# Reading a nanobody's interface with a fatty-acid binding protein

Target, a cytosolic fatty-acid binding protein domain from Aculeata: MVQIVGKYQFVSSENFEDYIKNLGKGELINTFLQTTPIVEIQQNGDQWVVVVTISQDKTITTTFKLGEVYDEQLPTPGLILKNVTTKESNGFRIESTLPTGILAIRNYEFTDTEMIVHLSSNESDIQAKRIYKRL

Starting binder, a 119-residue nanobody: QVQLVESGGGLVQAGGSLRLSCAASGSFFGPYIMGWYRQAPGKQRELVATIDSGGNTDYADSVKGRFTISRDNAKNTVYLQMNSLKPEDTAVYYCRHIRLWNGIIIDYWGQGTQVTVSS

The predicted pose of the binder on its target:
Amino acid sequence: MVQIVGKYQFVSSENFEDYIKNLGKGELINTFLQTTPIVEIQQNGDQWVVVVTISQDKTITTTFKLGEVYDEQLPTPGLILKNVTTKESNGFRIESTLPTGILAIRNYEFTDTEMIVHLSSNESDIQAKRIYKRL
Amino acid sequence: QVQLVESGGGLVQAGGSLRLSCAASGSFFGPYIMGWYRQAPGKQRELVATIDSGGNTDYADSVKGRFTISRDNAKNTVYLQMNSLKPEDTAVYYCRHIRLWNGIIIDYWGQGTQVTVSS
Repeated sequence: MVQIVGKYQFVSSENFEDYIKNLGKGELINTFLQTTPIVEIQQNGDQWVVVVTISQDKTITTTFKLGEVYDEQLPTPGLILKNVTTKESNGFRIESTLPTGILAIRNYEFTDTEMIVHLSSNESDIQAKRIYKRL
Repeated sequence: QVQLVESGGGLVQAGGSLRLSCAASGSFFGPYIMGWYRQAPGKQRELVATIDSGGNTDYADSVKGRFTISRDNAKNTVYLQMNSLKPEDTAVYYCRHIRLWNGIIIDYWGQGTQVTVSS
């Protein structure tokens, strides 16, 4: 049984350049490849807490219960994602609806040493991974 | 709700100058790109200039040396200084905000401001 609770440092991605290009955002790749976010996952009873570090001691915290719709605050004030998270064998799946109506999926897979986030969207036939090491 | 509010468009004679502004409601944190795009009648929308959160800029070849993109961090505003304007610069100019958030790409456009350059 894999421990989900922990702190994770972004280290690499796979297929992310092709994923961004397929979404029509190819000119932006260099800016986005330079980011190294930290994600902390906590659990308090049936409530999950995800803390994402966005810049120099600035964080965004999201809380949720499995199967219930919740809001994820974006770093741009006033924008939110409408989410539902479901449990999977080695992690969880977050289905997000963007303010534009686009559906995005983040499948979190956990191992003893990593958190692997599998990315897909209803606007792309390409999937990507973002890989975090367990701290 | 987040809004990108463009202003500064108008009618100007060839050789003249305009300064476009794109004000964002609220502060931006973390990595993002702001940009200006334009669309002339009957044509596809095209990139004009971008500036990222680190201050790095990029320009379309057709505007290099004439247009300058800049940002005022205190006002959360991005500017496009347009000098030596030509009739072919006539278009609706759109501000665009793009960022990566926890694996999600957020891509948002302003309403646009008209720039008309008379010969």

The site spans the target's helices and neighbouring strands and loops. Initially, the binder's CDR3 loop meets hydrophobic target residues such as Phe16, Phe32 and Leu74, with polar contacts to target Lys25, Glu27 and Glu72.

All structures and effects on binding here are computed, not measured. Numbering is sequential along each chain, not an antibody scheme. Changes are always to the binder, and each variant is built on and compared with the best design so far.

## Variant 1

Problem: Should Ile33Met + Leu100Trp + Trp101Leu bind worse than the starting design?

Solution: Yes, far worse, by prediction. In CDR1, Ile33 lies against target Leu28 and Thr31. In CDR3, Leu100 meets target Phe16 and Phe32, while Trp101 contacts target Val52, Ile54, Ile60, Leu74 and Pro75 and hydrogen-bonds to Glu72. The variant has no reliable pose. Swapping large and small side chains may spoil the fit, so that hydrophobicity alone is insufficient.

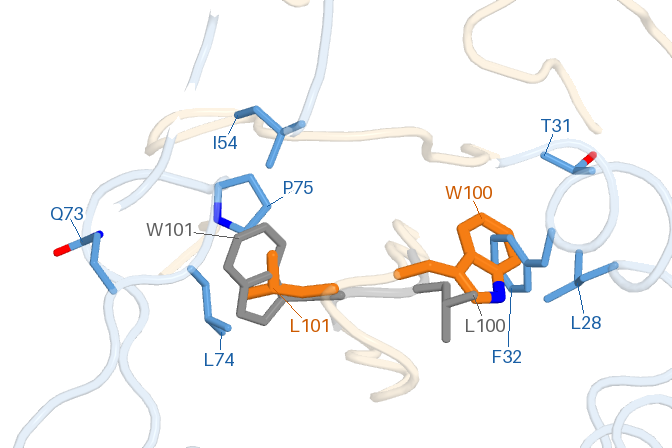
Trp101Leu and Leu100Trp, overlaid on the earlier pose near target Phe32, Ile54 and Leu74, with old side chains gray, new ones orange and target residues blue. In every panel, a dashed line is a polar contact in that particular model; the discussion ignores those that don't recur across predictions.

## Variant 2

Problem: Characterise the predicted outcome of Tyr32Phe + Gly103Asp + Ile104Val.

Solution: Predicted binding improves, and all three changes carry forward. In CDR3, Gly103 hardly reaches the target, whereas Asp103 forms a salt bridge with target Arg130 and a hydrogen bond with Tyr132. Val104 keeps target Leu81 and Arg106 but loses Leu98. CDR1 position 32 only grazes target Thr31 either way. The new carboxylate is the likeliest contributor, though it is not tested alone.

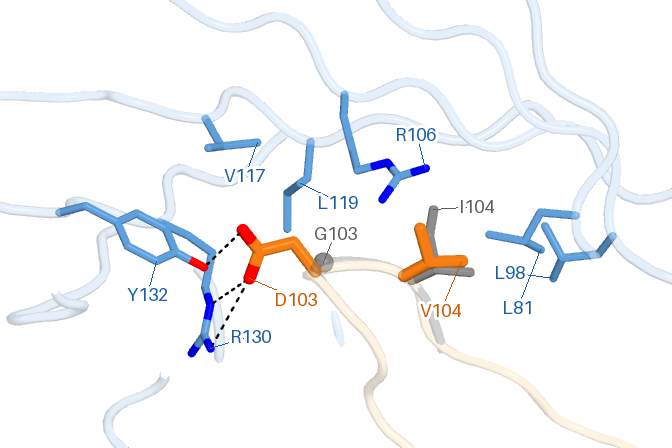
Ile104Val and Gly103Asp with target Leu81, Arg106, Arg130 and Tyr132.

## Variant 3

Problem: Is Ile33His + Asn102Tyr + Val104Ile good or bad for predicted binding?

Solution: Very bad, with no dependable pose predicted. Asn102 in CDR3 sits against target Val52 and hydrogen-bonds to Glu72, an arrangement tyrosine may be too large to copy. Histidine puts a polar ring beside target Leu28. Ile104 is less suspect, since the starting design accommodates it.

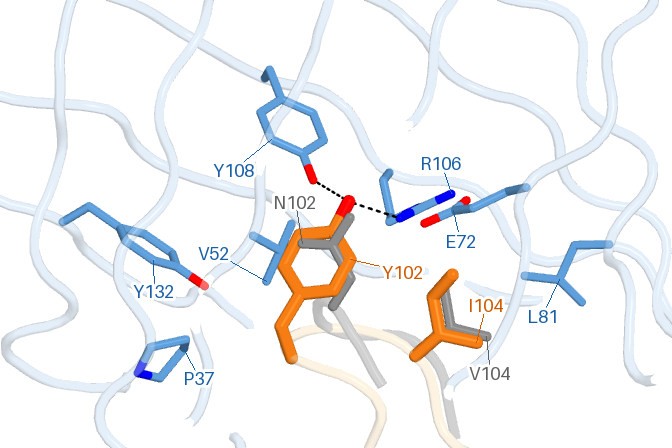
Asn102Tyr and Val104Ile with target Val52, Glu72, Leu81 and Arg106.

## Variant 4

Problem: Would ordering Ile33Val + Asp107Asn be expected to give a better binder?

Solution: Yes, a better binder is predicted, and both changes are kept. The pose shifts. The smaller Val33 trades target Leu28 for Leu23 and Phe32. In CDR3, Asp107's salt bridge with target Lys25 gives way to Asn107's hydrogen bond with target Glu123, which aspartate would tend to repel. Binder Arg96 also escapes the like charge of target Lys25, and framework Tyr37 switches its hydrogen bond from target Glu27 to the Asn22 backbone. The benefit may come from this whole rearrangement.

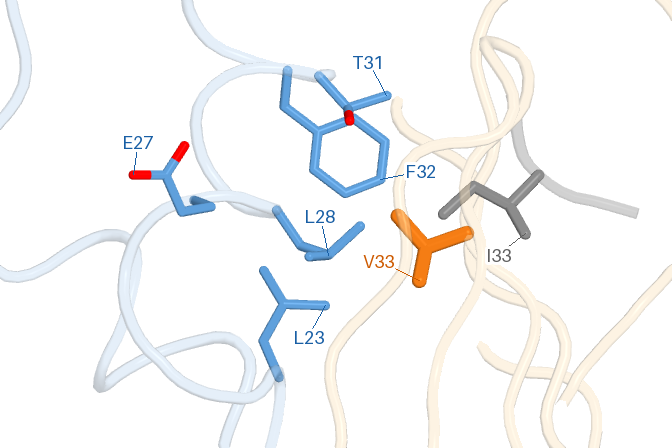
Ile33Val with target Leu23, Leu28, Thr31 and Phe32.

## Variant 5

Problem: Should Pro31Lys + Ile105Val + Ile106Asp bind worse than the best design so far?

Solution: Yes, it is predicted to be much worse, without a trustworthy pose. In CDR3, Ile105 covers target Phe16, Tyr19 and Ile20, and Ile106 meets target Leu74 and Leu98. Shortening one and charging the other probably undermines this packing. Lysine also replaces CDR1's rigid proline beside target Thr31.

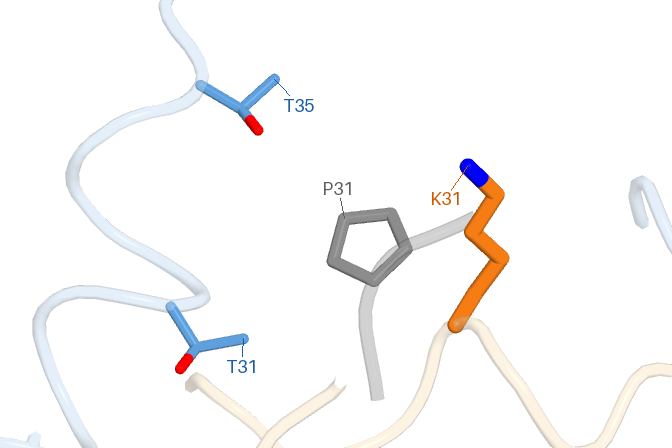
Pro31Lys, overlaid on the earlier pose, with target Thr31 and Thr35.

## Variant 6

Problem: Characterise the predicted outcome of Ser27Asn + Asp52Tyr + Leu100Pro.

Solution: Predicted binding is severely impaired, and no clear pose emerges. Asp52 in CDR2 hydrogen-bonds to target Thr31 and touches Leu28, where tyrosine may not fit. Proline could distort CDR3 and sacrifice Leu100's contact with target Phe16 and Phe32. Ser27 in CDR1 has only a glancing contact with target Thr76 to lose.

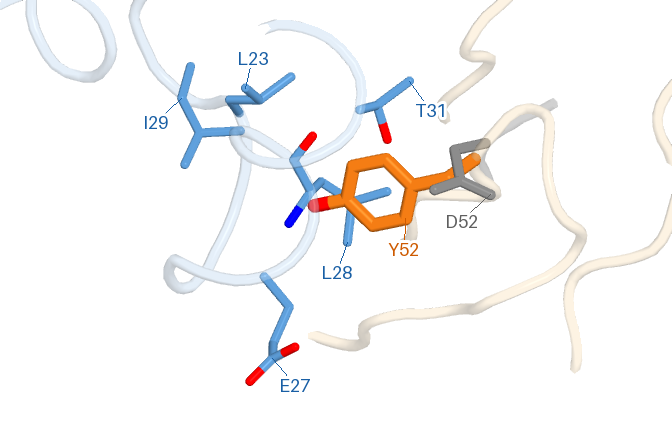
Asp52Tyr, overlaid on the earlier pose, with target Glu27, Leu28 and Thr31.

## Variant 7

Problem: Is Ser27Gln + Phe28Ile + Gly54Arg good or bad for predicted binding?

Solution: Good, by prediction, and all three are retained. In CDR1, Gln27 gains a backbone hydrogen bond with target Thr76, while Ile28 loses phenylalanine's faint contact there. In CDR2, Arg54 brushes target Gln34, where glycine has no steady partner. These modest differences do not clearly explain the gain, especially as framework Lys64 now approaches the like-charged target Lys25.

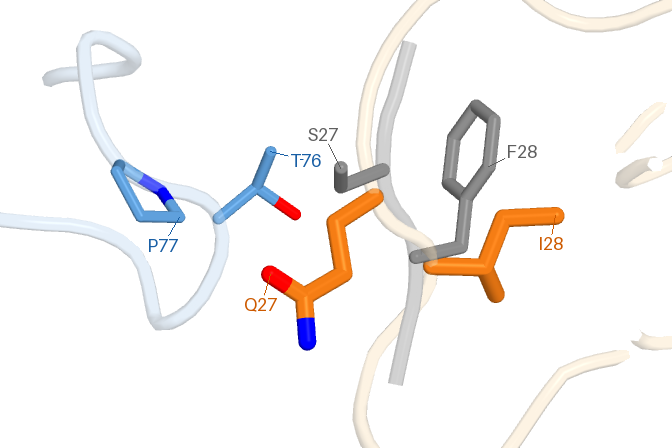
Ser27Gln and Phe28Ile with target Thr76 and Pro77.

## Variant 8

Problem: Would ordering Gln27Asn + Arg99Tyr + Asn107Ser be expected to give a better binder?

Solution: No, a far worse one is predicted. Asn27 loses the hydrogen bond with target Thr76. The shorter Ser107 loses the one with target Glu123 and rests against Lys25 instead. In CDR3, Tyr99 gains packing on target Pro75, where arginine is only loosely engaged with the target. That apparently cannot offset the lost bonds, which include binder Tyr37's to target Asn22.

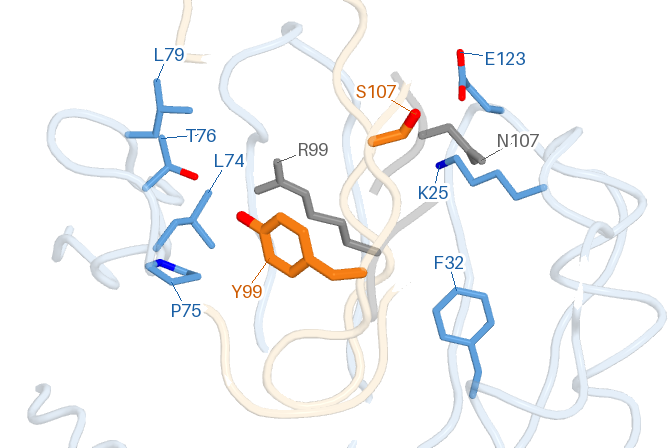
Arg99Tyr and Asn107Ser with target Lys25, Pro75 and Glu123.

## Variant 9

Problem: Should Asp58Trp + Asp103Glu + Ile106Asp bind worse than the best design so far?

Solution: Yes, the predicted loss is large. Glu103 preserves the bonds to target Arg130 and Tyr132, so suspicion falls elsewhere. In CDR2, Trp58 contacts target Lys25 and Glu27 but loses aspartate's hydrogen bond to the Lys25 backbone. Asp106 leaves target Leu98 and scarcely reaches Leu74, consistent with a charge being ill suited to these leucines.

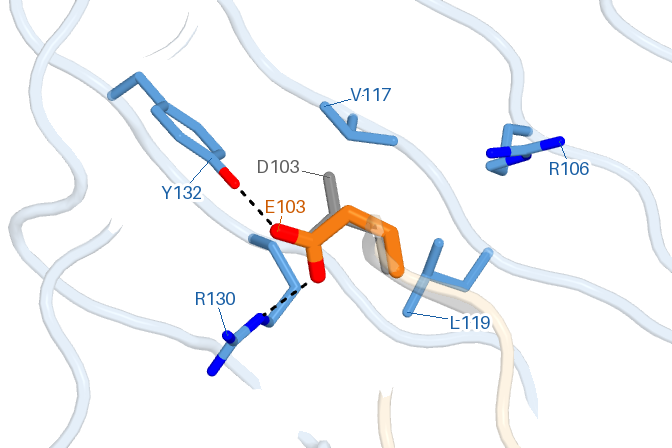
Asp103Glu with target Arg106, Arg130 and Tyr132.

## Variant 10

Problem: Characterise the predicted outcome of Val33Phe + Arg54Asn + Asn102Gln.

Solution: Predicted binding is greatly impaired, and the pose is unresolved. Phenylalanine may crowd Val33's place beside target Leu23 and Phe32. Glutamine keeps Asn102's amide, but its extra carbon could misplace it relative to target Glu72. Arg54 has little contact to lose.

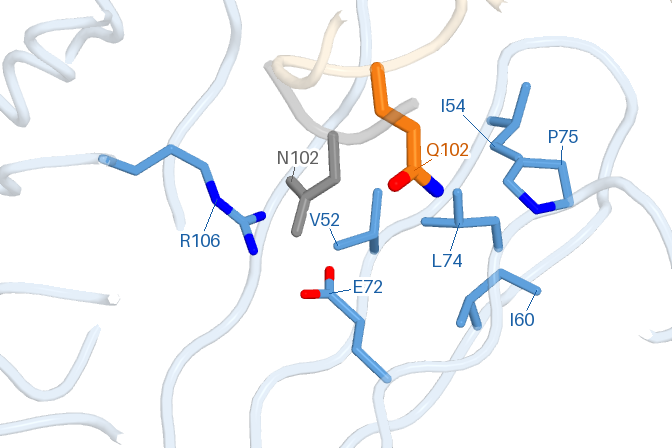
Asn102Gln with target Val52, Glu72 and Arg106.

## Variant 11

Problem: Is Phe29Asp + Arg54Gly + Arg96Tyr good or bad for predicted binding?

Solution: Very bad, according to the prediction. Arg96 in CDR3 hydrogen-bonds to the backbone of target Ile20, Lys21 and Asn22 at a helix end, a natural place for a positive hydrogen-bond donor. Tyr96 merely skims target Glu27 and Leu28. In CDR1, Asp29 exchanges phenylalanine's packing on target Ile54 and Pro75 for a salt bridge with Lys58, seemingly too little compensation. Gly54 has no stable contact.

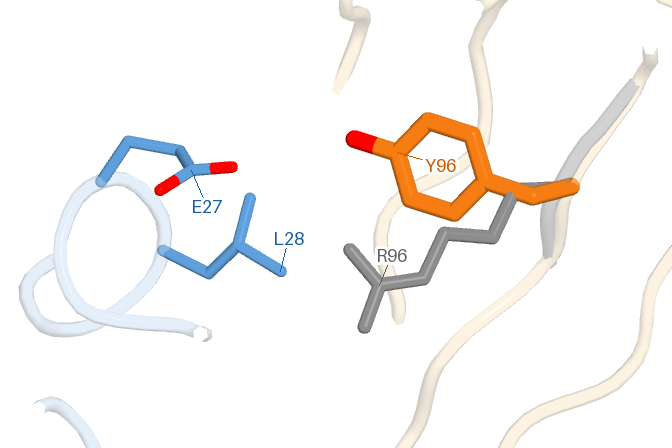
Arg96Tyr, with the old binder overlaid on the new pose, near target Glu27 and Leu28.

## Variant 12

Problem: Would ordering Arg96Phe + Trp101Thr + Asp103Glu be expected to give a better binder?

Solution: No, the prediction is far worse and offers no credible pose. Phenylalanine cannot supply Arg96's hydrogen bonds, and threonine is probably too small to span Trp101's hydrophobic partners. Glu103 is less suspect, since it keeps its bonds in variant 9.

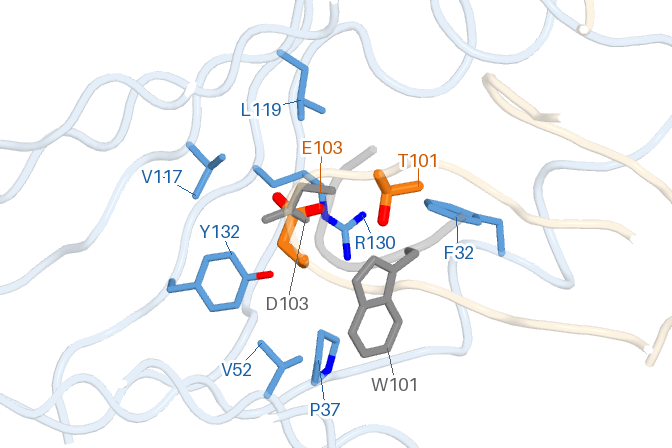
Asp103Glu and Trp101Thr with target Phe32, Val52, Arg130 and Tyr132.

## Variant 13

Problem: Should Phe32Tyr + Asp103Gly + Ile105Leu bind worse than the best design so far?

Solution: Yes, it is predicted to be worse. Gly103 forfeits the bonds to target Arg130 and Tyr132. Leu105 retains target Ile20 but loses Phe16 and Tyr19, suggesting that side-chain shape matters here. Binder position 32 stays marginal with either ring.

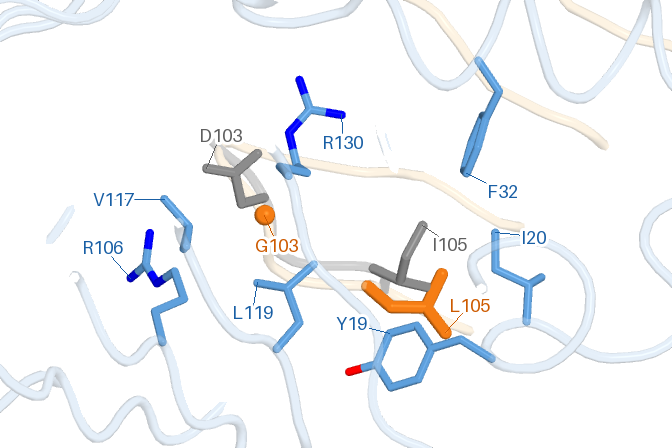
Asp103Gly and Ile105Leu with target Tyr19, Ile20 and Arg130.

## Variant 14

Problem: Characterise the predicted outcome of Arg96Lys + Arg99Asn + Asn102Phe.

Solution: Predicted binding is sharply impaired, with no convincing pose. Lysine keeps Arg96's charge but lacks the broad guanidinium group that can bridge several backbone oxygens. Phenylalanine is bulkier than Asn102 and cannot hydrogen-bond to target Glu72. Arg99 only brushes target Phe32 and Thr76, so its replacement may matter less.

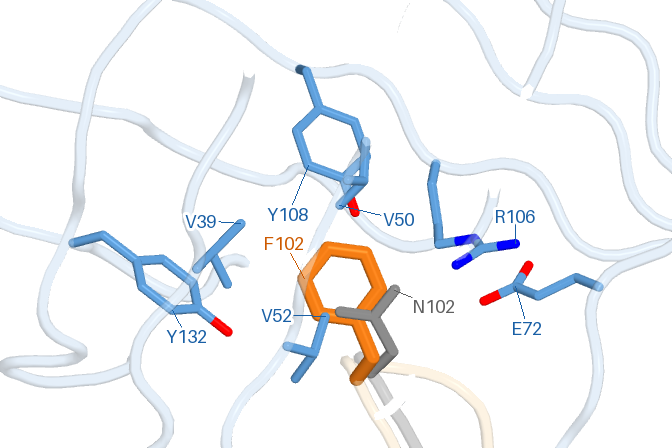
Asn102Phe with target Val52, Glu72 and Arg106.

## Variant 15

Problem: Is Ser53Asn + Asn56Asp + Asp103Gly good or bad for predicted binding?

Solution: Very bad, as modelled. Gly103 makes a backbone hydrogen bond with target Tyr19 but gives up Arg130 and Tyr132. In CDR2, Asp56 loses asparagine's contact with target Glu27, plausibly through charge repulsion, while position 53 remains in faint contact with target Thr31. Binder Asp58 also loses its hydrogen bond to target Lys25.

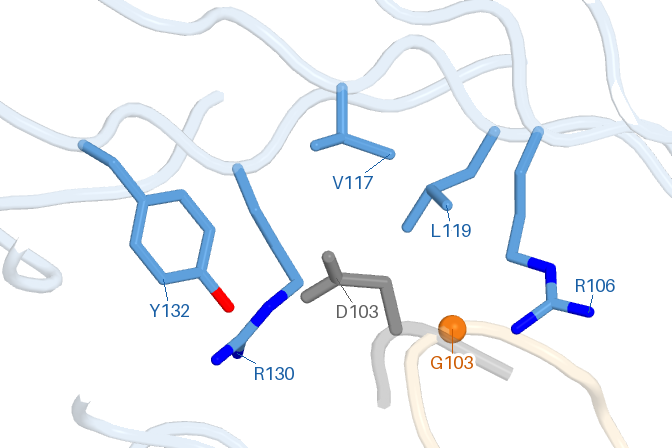
Asp103Gly with target Arg106, Arg130 and Tyr132.

## What the target wants

The best design overall is variant 7, which also carries the changes from variants 2 and 4. It is predicted to bind far better than the start, with a confidently modelled interface.

Final sequence: QVQLVESGGGLVQAGGSLRLSCAASGQIFGPFVMGWYRQAPGKQRELVATIDSRGNTDYADSVKGRFTISRDNAKNTVYLQMNSLKPEDTAVYYCRHIRLWNDVIINYWGQGTQVTVSS

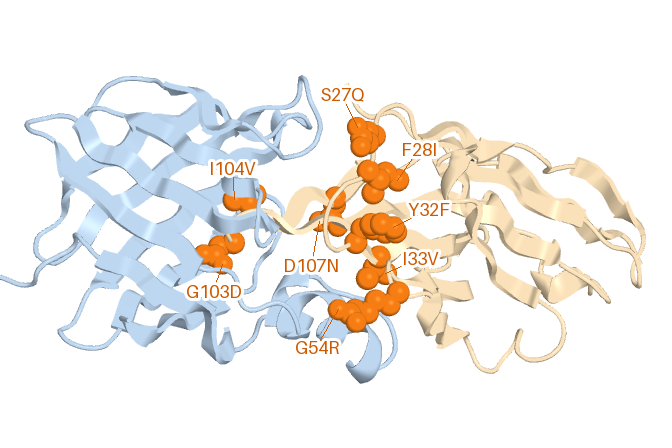
The final complex, with the target pale blue, the binder pale orange and side chains that differ from the start as orange spheres.

Every variant combines changes, so preferences at single positions are inferences. The predictions favor a CDR3 with well-fitted hydrophobic side chains: Leu100 against target Phe16 and Phe32, a large Trp101 among target Val52, Ile54 and Leu74, Ile105 against target Tyr19 and Ile20, and Ile106 against target Leu74 and Leu98.

They also favor precise polar partners in that loop: Arg96 for the target backbone from Ile20 to Asn22, a short Asn102 for target Glu72, an acidic residue at 103 for target Arg130 and Tyr132, and neutral Asn107 for target Glu123. Outside CDR3, they favor hydrophobic Phe29, compact Val33, and hydrogen bonds from Gln27, Tyr37, Asp52 and Asp58.

The predictions argue against enlarging binder positions 33, 52, 58 or 102, shrinking Trp101, replacing Arg96 or Leu100, removing the acid at 103, and placing a negative charge at 29, 56 or 106.